Engineer: The target is an ABC transporter permease from Chryseobacterium, possibly just one domain: MELKEENIINIHHFLPHREPMLMADYILELTPEKVMTSFEITSDNIFVHNNEFLEAGLIEHSAQTCSSILGQSFFQNPEVETKVIGFITNIKKIEIFALPKVGDRIISKASLISKYENICNIFCETFLDEQMLIRTEISLFIQELKS

The starting design is a 73-residue minibinder: QRRTMTNIEALKALIEVFERSLAAGNIPSEGSRAAAEFKLRRHKATLKIVEKAHRQGIDYFPTADEPFEAMAQ

Folding the sequences together gives this model.
């Protein structure tokens, strides 16, 4: 499913409400194997220090972006709102190229590599405009929460 | 330019931020404090398992069948 601008989805429908722990704002594109998210860096974010969004913040943002790929089959039913929680079990080849600053809006693109039961391997890249910030492969354990 | 991080380094960096924020009171809502405490507990449990496995010369990762709290012991 590709989302047009008027169909941009607030990520709160895909992830549990854990503010300010939520590190993604919107889903811009969504297919069974891919997701694109958007996130604005604000000064009150717990991962911000001296106007910069730190490495740990980029890692958490990547994990939340990756988690939303796996929740989409449960969110395709308009009568049932199902949240997913992703727990990092492994992070591979973490490459950090630059840190964004307060006021920046970062874009992440994640692709499903493999899935076995509730363990998923996902490749994620994050950008500020054309500048790559982080590239990583994340293994997540996904657990659904039903309302 | 480019910097790499290991799994252990990433977990430690996440733990440091959550511990610092909780200790300093830099988390403005009760719901957000509870979420930060939960994530901190999970990351600490994962770190203990990964560090134990590393000392034994293996990479260990939780499976879908392992209870989370058993993994943290």
């Amino acid at each position: 499913m590709e989302l047009k601008e008027e169909n941009i989805i607030n990520i709160h429908h895909f992830l549990p409400h854990r503010e300010p722990m939520l590190m993604a704002d919107y889903i811009l594109e969504l297919t069974p194997e891919k997701v694109m998210t958007s996130f604005e860096i604000t000064s009150d974010n717990i991962f911000v220090h001296n106007n910069e969004f730190l490495e740990a913040g980029l890692i958490e943002h990547s994990a939340q972006t990756c988690s939303s790929i796996l929740g989409q089959s449960f969110f395709q039913n308009p009568e049932v709102e199902t949240k997913v929680i992703g727990f990092i079990t492994n992070i591979k080849k973490i490459e950090i190229f630059a840190l964004p600053k307060v006021g920046d809006r970062i874009i992440s693109k994640a692709s499903l590599i493999s899935k076995y039961e509730n363990i998923c391997n996902i490749f994620c890249e994050t950008f500020l405009d054309e500048q790559m910030l982080i590239r990583t492969e994340i293994s997540l354990f996904i657990q659904e929460l039903k309302s | 330019q480019r910097r790499t991080m290991t799994n252990i380094e990433a977990l430690k960096a996440l733990i440091e931020v959550f511990e610092r924020s909780l200790a300093a009171g830099n988390i403005p809502s009760e719901g957000s404090r509870a979420a930060a405490e939960f994530k901190l507990r999970r990351h600490k449990a994962t770190l203990k398992i990964v560090e134990k496995a590393h000392r034994q010369g293996i990479d260990y990762f939780p499976t879908a069948d392992e209870p989370f709290e058993a993994m943290a012991q």

How does it sit?

Analyst: All structures and binding changes here are computed, not measured. The binder's opening loop pairs backbones with target Ile94 and Ile96. Its first helix lays Leu14, Val17 and Phe18 across target Met21, Ile46, Phe47 and Ala56. The second helix meets target Phe87 and Glu60, and the following loop reaches target Thr89 and Asn90. Each mutant is compared with the incumbent, the best design so far.

Engineer: What does Phe61 to Leu do in that later loop?

Analyst: Computed binding is about level. Either side chain rests against target Asn90, so the ring seems dispensable. The start remains the incumbent.

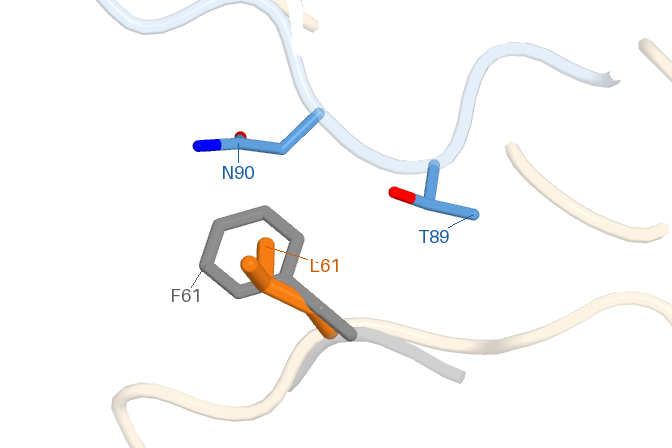
Phe61 to Leu by target Thr89 and Asn90, with the old side chain gray, the new orange and target residues blue. Dashes in these pictures mark polar contacts in a single prediction; the text counts only contacts that most of the models share.

Engineer: And Phe18 to Lys with Ala35 to Val?

Analyst: That mutant ranks worse and cannot be placed reliably. Phe18 covers target Met21, Ile46 and Phe47, while Ala35 only grazes Met21. A charge in that greasy patch is the likely cost, though neither replacement is tested alone.

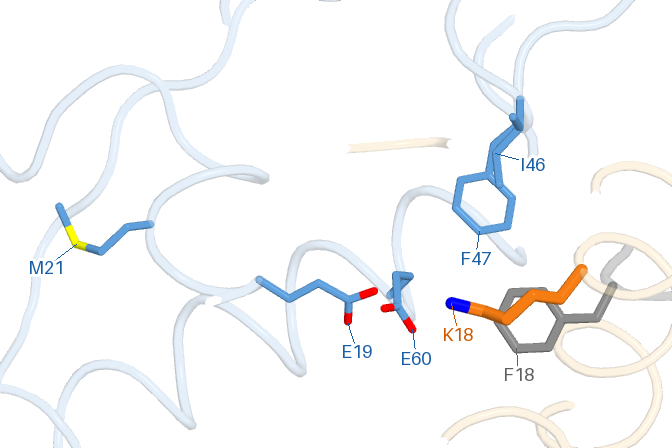
Phe18 to Lys near target Met21, Ile46 and Phe47.

Engineer: Leu14 to Ala?

Analyst: Computed binding goes down, and the pose becomes uncertain. Leu14 nestles against target Phe47 and Ala56, a space alanine is probably too short to fill.

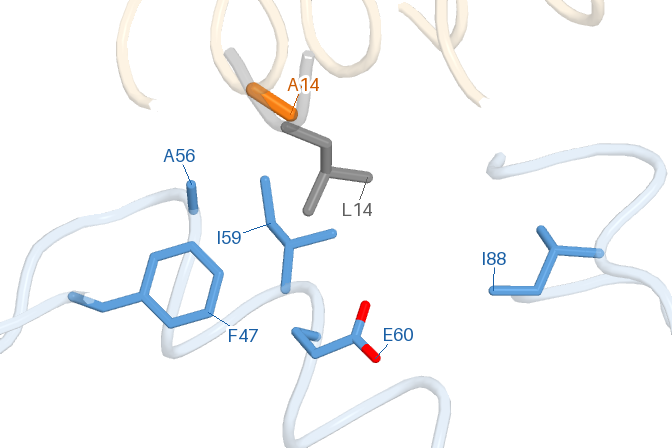
Leu14 to Ala facing target Phe47, Ala56 and Ile59.

Engineer: What about Leu14 to Trp with Met5 to Ile?

Analyst: A predicted loss, with no dependable pose. Tryptophan may overfill the leucine's space. Met5 lies among target Glu55, Ile59, Ile94 and Ile96, where branched isoleucine could also fit poorly.

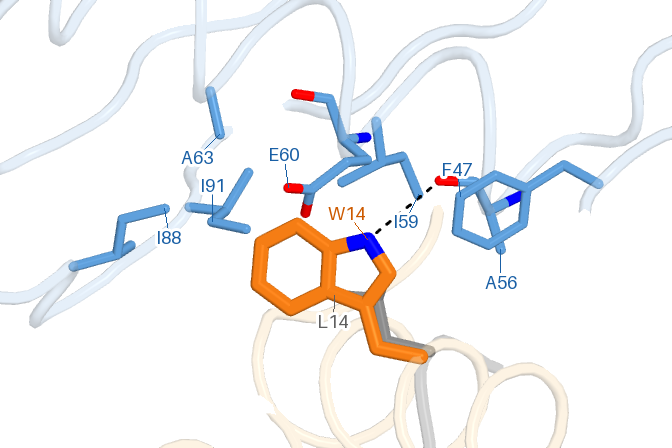
Leu14 to Trp among target Phe47, Ala56, Ile59 and Ile88.

Engineer: Met5 to Asn with Thr6 to Tyr, in the opening loop?

Analyst: The mutant is predicted to bind more weakly, and its placement is unresolved. Polar asparagine plausibly suits the isoleucines around Met5 badly. Thr6 only brushes target Ile94, but a bulky tyrosine could contribute too.

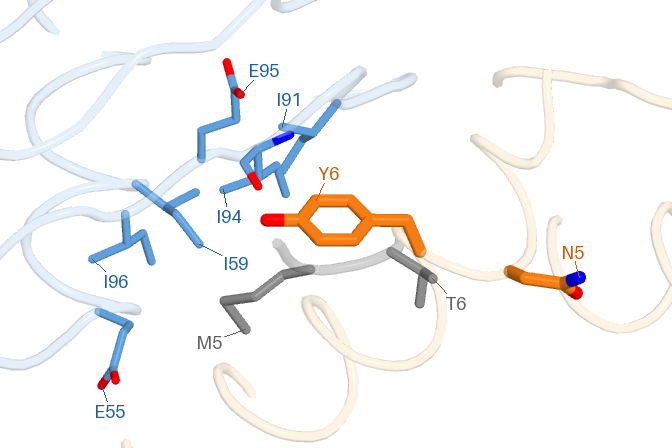
Met5 to Asn and Thr6 to Tyr, overlaid on the incumbent's pose by target Glu55, Ile59, Ile94 and Ile96.

Engineer: Phe61 to Thr, with Ala64 to Pro in the third helix?

Analyst: Computed binding goes up, and both carry forward. Ala64 hardly reaches target Glu117 and Ile119, whereas Pro64 sits against target Phe87 and Phe141. Position 61 shifts from target Asn90 to Thr89. Binder Thr63 and Phe68 pick up target Phe141 and Ile85 respectively, and Asn7 bonds to the backbone of target Ile91, although Arg42 leaves target Phe87. Broader nonpolar contact may explain the gain, which belongs to the pair.

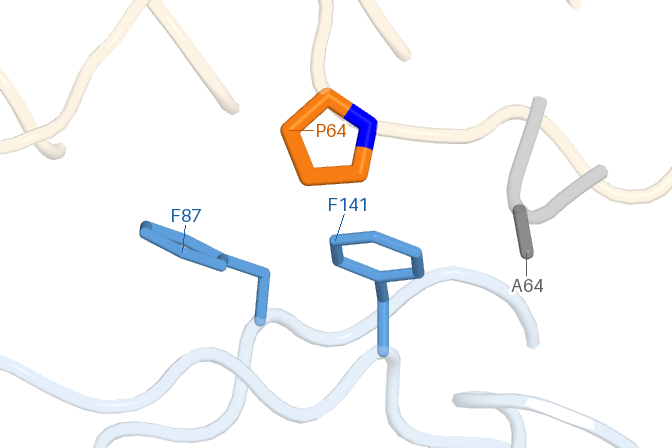
Ala64 to Pro by target Phe87 and Phe141, with the old binder laid onto the new pose.

Engineer: Leu14 to Lys together with Pro64 to Ile?

Analyst: A large predicted loss, leaving no trustworthy pose. Leu14 touches target Phe47, Ala56 and Glu60, and burying lysine there is probably costly despite the nearby acid. Replacing the proline on the target's aromatic rings could also matter.

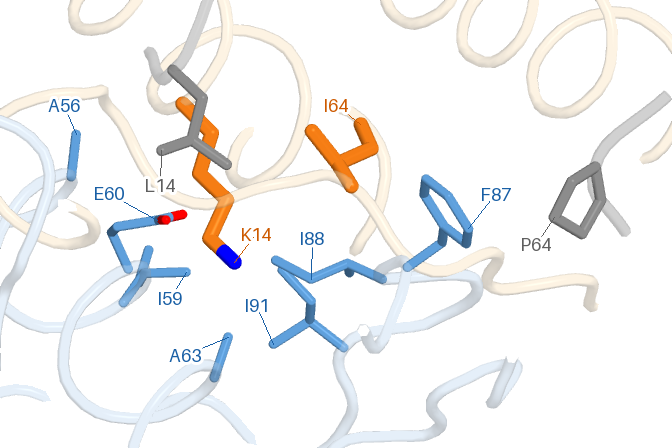
Leu14 to Lys and Pro64 to Ile, overlaid on the incumbent's pose near target Ala56, Glu60 and Phe87.

Engineer: Val17 to Arg with Thr63 to Leu?

Analyst: It ranks far worse, without a settled pose. Val17 fits against target Ile46 and Phe47, and Thr63 against target Phe141. Long, charged arginine looks the poorer match for such surfaces, but the effects aren't separated.

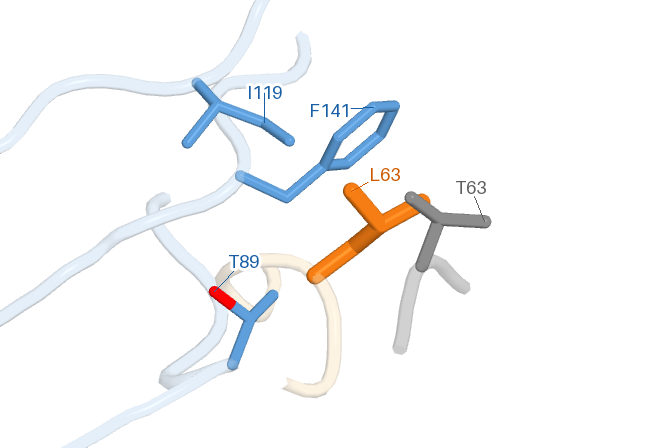
Thr63 to Leu, overlaid on the incumbent's pose beside target Thr89, Ile119 and Phe141.

Engineer: Gln1 to Ser?

Analyst: The ranking hardly moves, so Gln1 stays. Both residues merely skim target Ile96 and Phe97. Elsewhere, Ile27 meets target Pro20 and Arg42 meets target Phe87, without evident benefit.

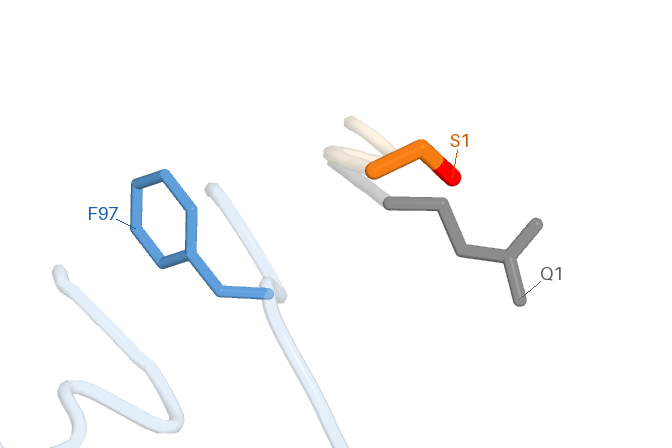
Gln1 to Ser beside target Phe97.

Engineer: Thr46 to Phe, in the second helix?

Analyst: It is computed to be unfavorable. Threonine scarcely contacts target Ile88 and Thr89, while phenylalanine presses on Thr89 and Asn90. The binder shifts, gaining some contacts, but Asn7, Thr61 and Thr63 lose their packing on target Asn90, Thr89 and Phe141. The ring seems to make room at its neighbours' expense.

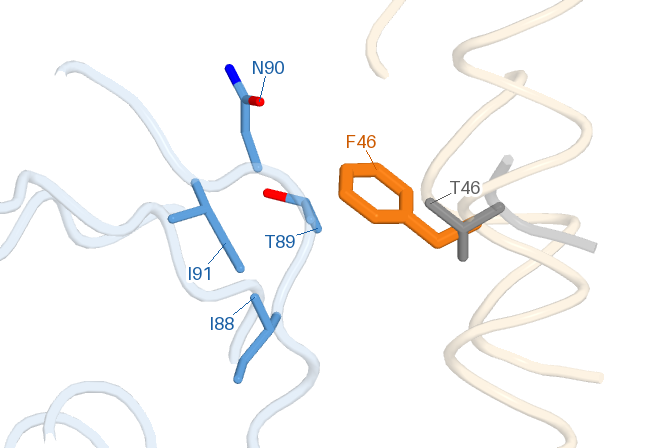
Thr46 to Phe along target Ile88, Thr89, Asn90 and Ile91.

Engineer: Val17 to Trp?

Analyst: Computed binding drops sharply, and no clear pose emerges. Tryptophan is largely nonpolar, so size is the likely problem against target Ile46 and Phe47. That would fit the arginine mutant too.

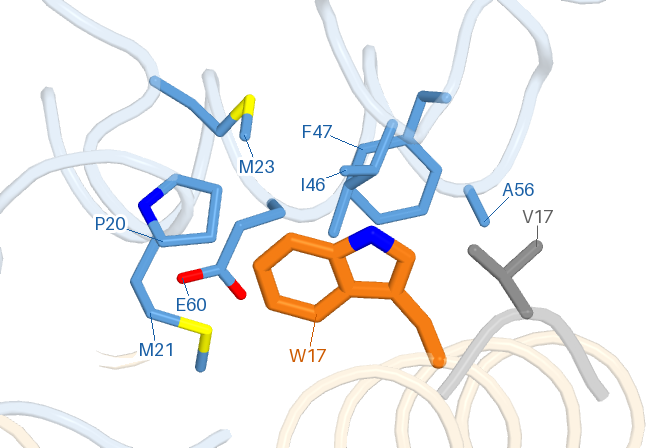
Val17 to Trp near target Met21, Ile46 and Phe47.

Engineer: Pro67 to Ile, in the third helix?

Analyst: A large predicted gain, making this the incumbent. Proline has no consistent target contact, but isoleucine reaches target Phe87. Binder Arg42 returns to that ring and Thr61 hydrogen-bonds to target Asn90, while Phe68 leaves target Ile85. Isoleucine probably helps by covering the ring, and restoring a backbone NH may also steady the helix.

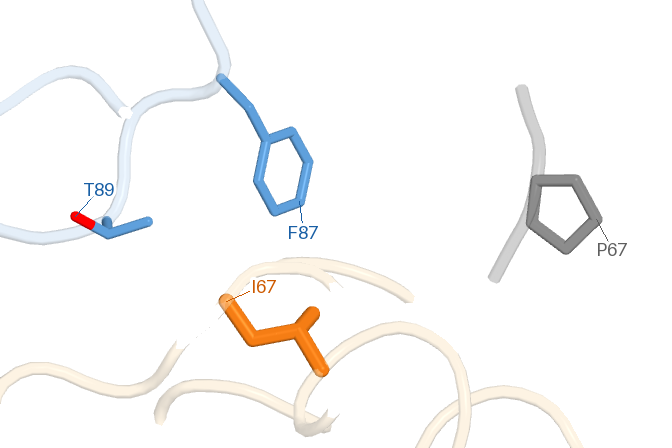
Pro67 to Ile by target Phe87 and Thr89, with the old binder laid onto the new pose.

Engineer: Arg3 to Val with Asn7 to Gln?

Analyst: Predicted binding is essentially unchanged, and neither is kept. Val3 gives up the salt bridge to target Glu55 but retains the backbone bond to target Ile96, which needs no particular side chain. Gln7 still bonds to target Asn90, though no longer to Ile91.

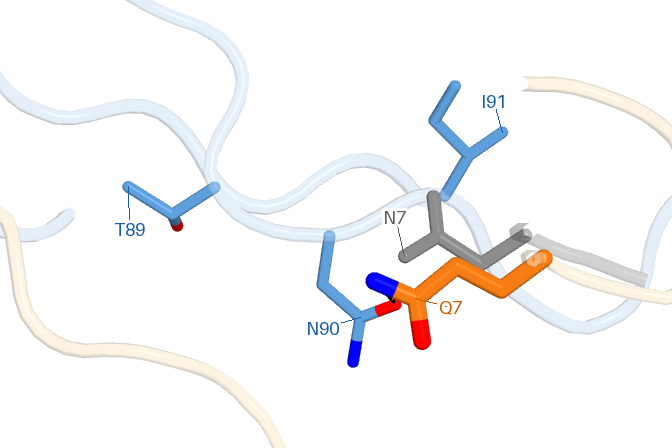
Asn7 to Gln beside target Thr89, Asn90 and Ile91.

Engineer: Arg42 to Pro with Thr61 to Gly?

Analyst: This mutant is predicted to bind far more weakly. Pro42 still touches target Phe87, but proline may strain the second helix. Gly61 loses threonine's packing on target Thr89 and Asn90, along with the hydrogen bond. Either could be responsible.

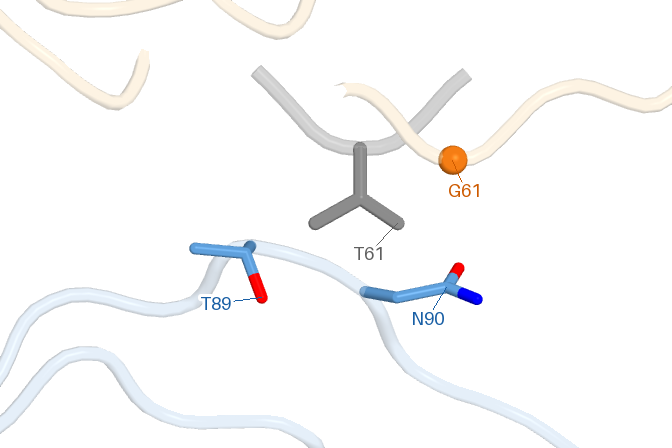
Thr61 to Gly by target Thr89 and Asn90.

Engineer: And Arg42 to Trp?

Analyst: It ranks better and becomes the incumbent. Tryptophan stays on target Phe87 and adds a hydrogen bond to the backbone of target Ile88. Binder Phe38 and His43 settle onto those same residues, though contacts with target Pro20 and Ile59 are lost. An aromatic ring carrying a hydrogen-bond donor seems well suited to this strand.

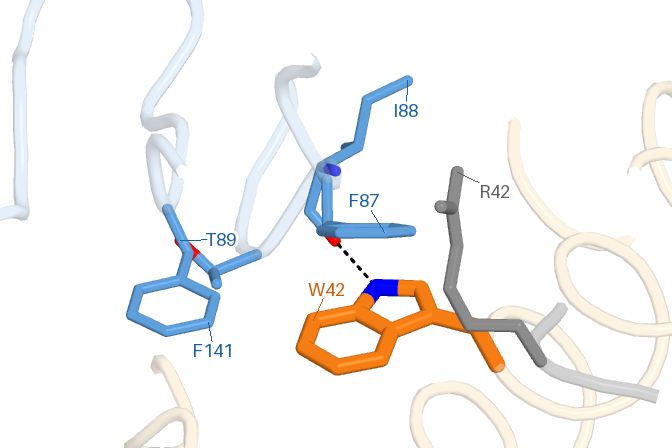
Arg42 to Trp among target Phe87, Ile88, Thr89 and Phe141.

Engineer: Asn26 to Leu with Ala35 to Leu?

Analyst: The pair is computed to be favorable, and both are kept. Loop position 26 remains at the fringe of target Pro20 and Ile46. On the second helix, Leu35 reaches target His17 and Met21, where alanine has no steady contact, and Ser32 bonds to the backbone of target Arg18 and Glu19. Filling that gap is a plausible cause, though Leu35 isn't tested alone.

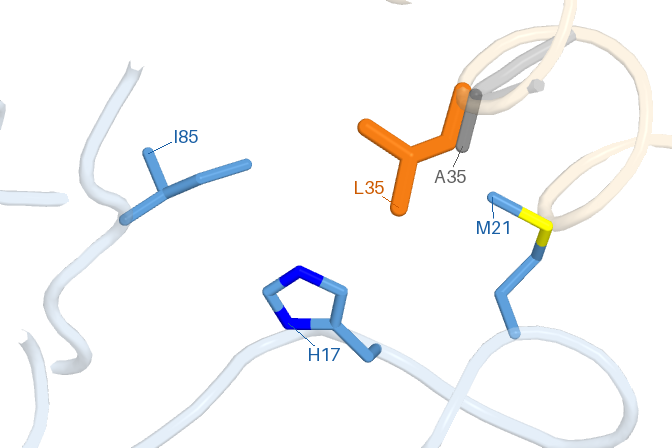
Ala35 to Leu near target His17, Met21 and Ile85.

Engineer: Ala10 to Asp, in the first helix?

Analyst: Computed binding falls steeply, with no reliable pose. Alanine only lightly contacts target Ile59, Ile91 and Ile94, but those side chains offer a carboxylate no partner. Burying the charge is the likely penalty.

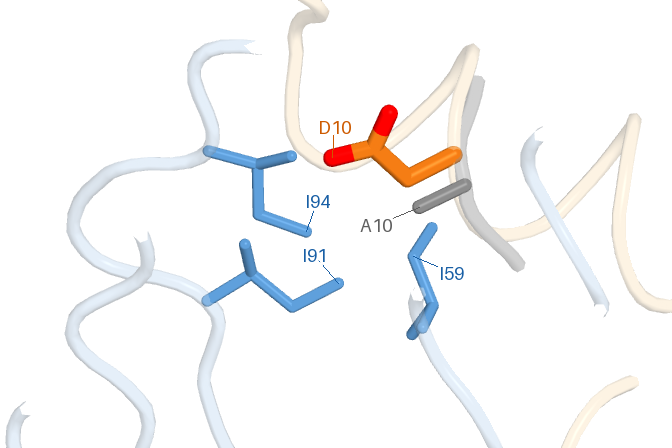
Ala10 to Asp facing target Ile59, Ile91 and Ile94.

Engineer: Met5 to Leu with Pro64 to Ile?

Analyst: It ranks about even, so the incumbent stands. Leu5 preserves methionine's contacts with target Glu55 and Ile94 and adds Ile96. Ile64 lies on target Ile119 and Phe141, as proline now does. This points toward Lys14 in the earlier loss involving Ile64, although the surrounding design differs.

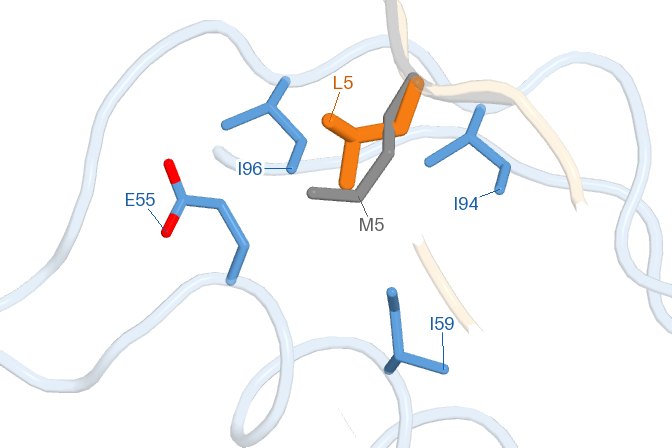
Met5 to Leu among target Glu55, Ile59, Ile94 and Ile96.

Engineer: Arg2 to Val with Asn7 to Gln?

Analyst: Computed binding holds steady, and neither carries forward. Val2 still lies on target Glu95 and Phe97. It loses both the salt bridge to Glu95 and the like-charge approach to target Arg135, which may offset each other. Gln7 keeps target Asn90 and trades the backbone bond at Ile91 for one at Thr89.

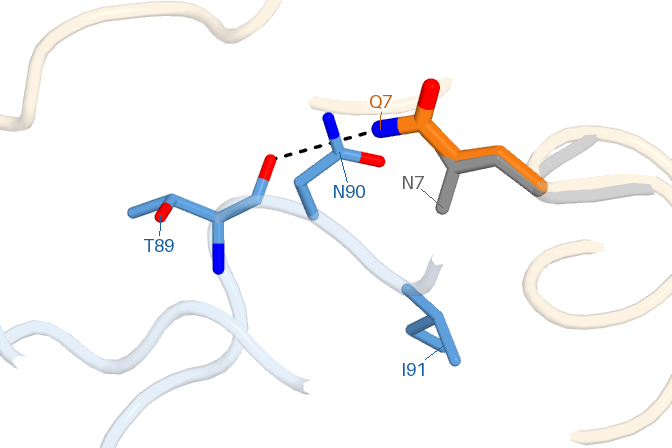
Asn7 to Gln alongside target Thr89, Asn90 and Ile91.

Engineer: Which design ranks best overall?

Analyst: The one combining Asn26 to Leu, Ala35 to Leu, Arg42 to Trp, Phe61 to Thr, Ala64 to Pro and Pro67 to Ile. It ranks far better than the start, with a confidently predicted interface: QRRTMTNIEALKALIEVFERSLAAGLIPSEGSRALAEFKLRWHKATLKIVEKAHRQGIDYTPTPDEIFEAMAQ

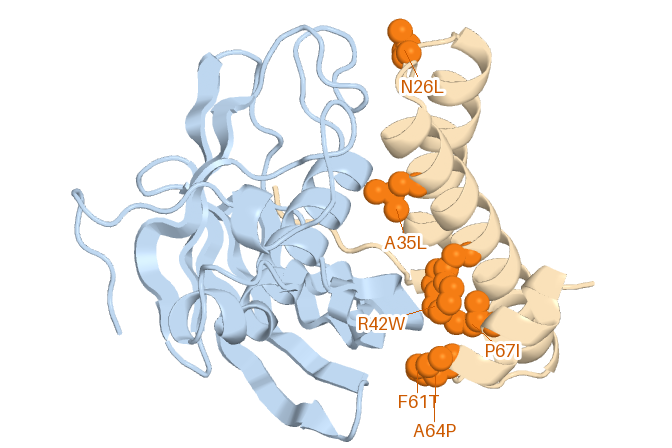
The final complex, with the target pale blue, the binder pale orange and side chains that differ from the start as orange spheres.

Engineer: So what does this target want from a binder?

Analyst: The predictions favor well-fitted nonpolar cover on two surfaces. Around target Met21, Ile46 and Phe47, that means leucine at binder position 14, compact valine at 17 and, judging from paired replacements, phenylalanine at 18 and leucine at 35. Around target Phe87, Thr89 and Phe141, they favor tryptophan at 42, proline or isoleucine at 64, and isoleucine at 67, which ends up against target Thr89.

Hydrogen bonds border that cover. Binder Asn7 and Thr61 engage target Asn90, and the opening loop pairs with the target's backbone, with methionine or leucine at 5. Either of that loop's salt bridges appears expendable.

The predictions argue against charge at 10, and probably at 14, 17 and 18. They also disfavor shrinking 14, large rings at 17 or 46 and perhaps 14, and proline at 42 combined with glycine at 61.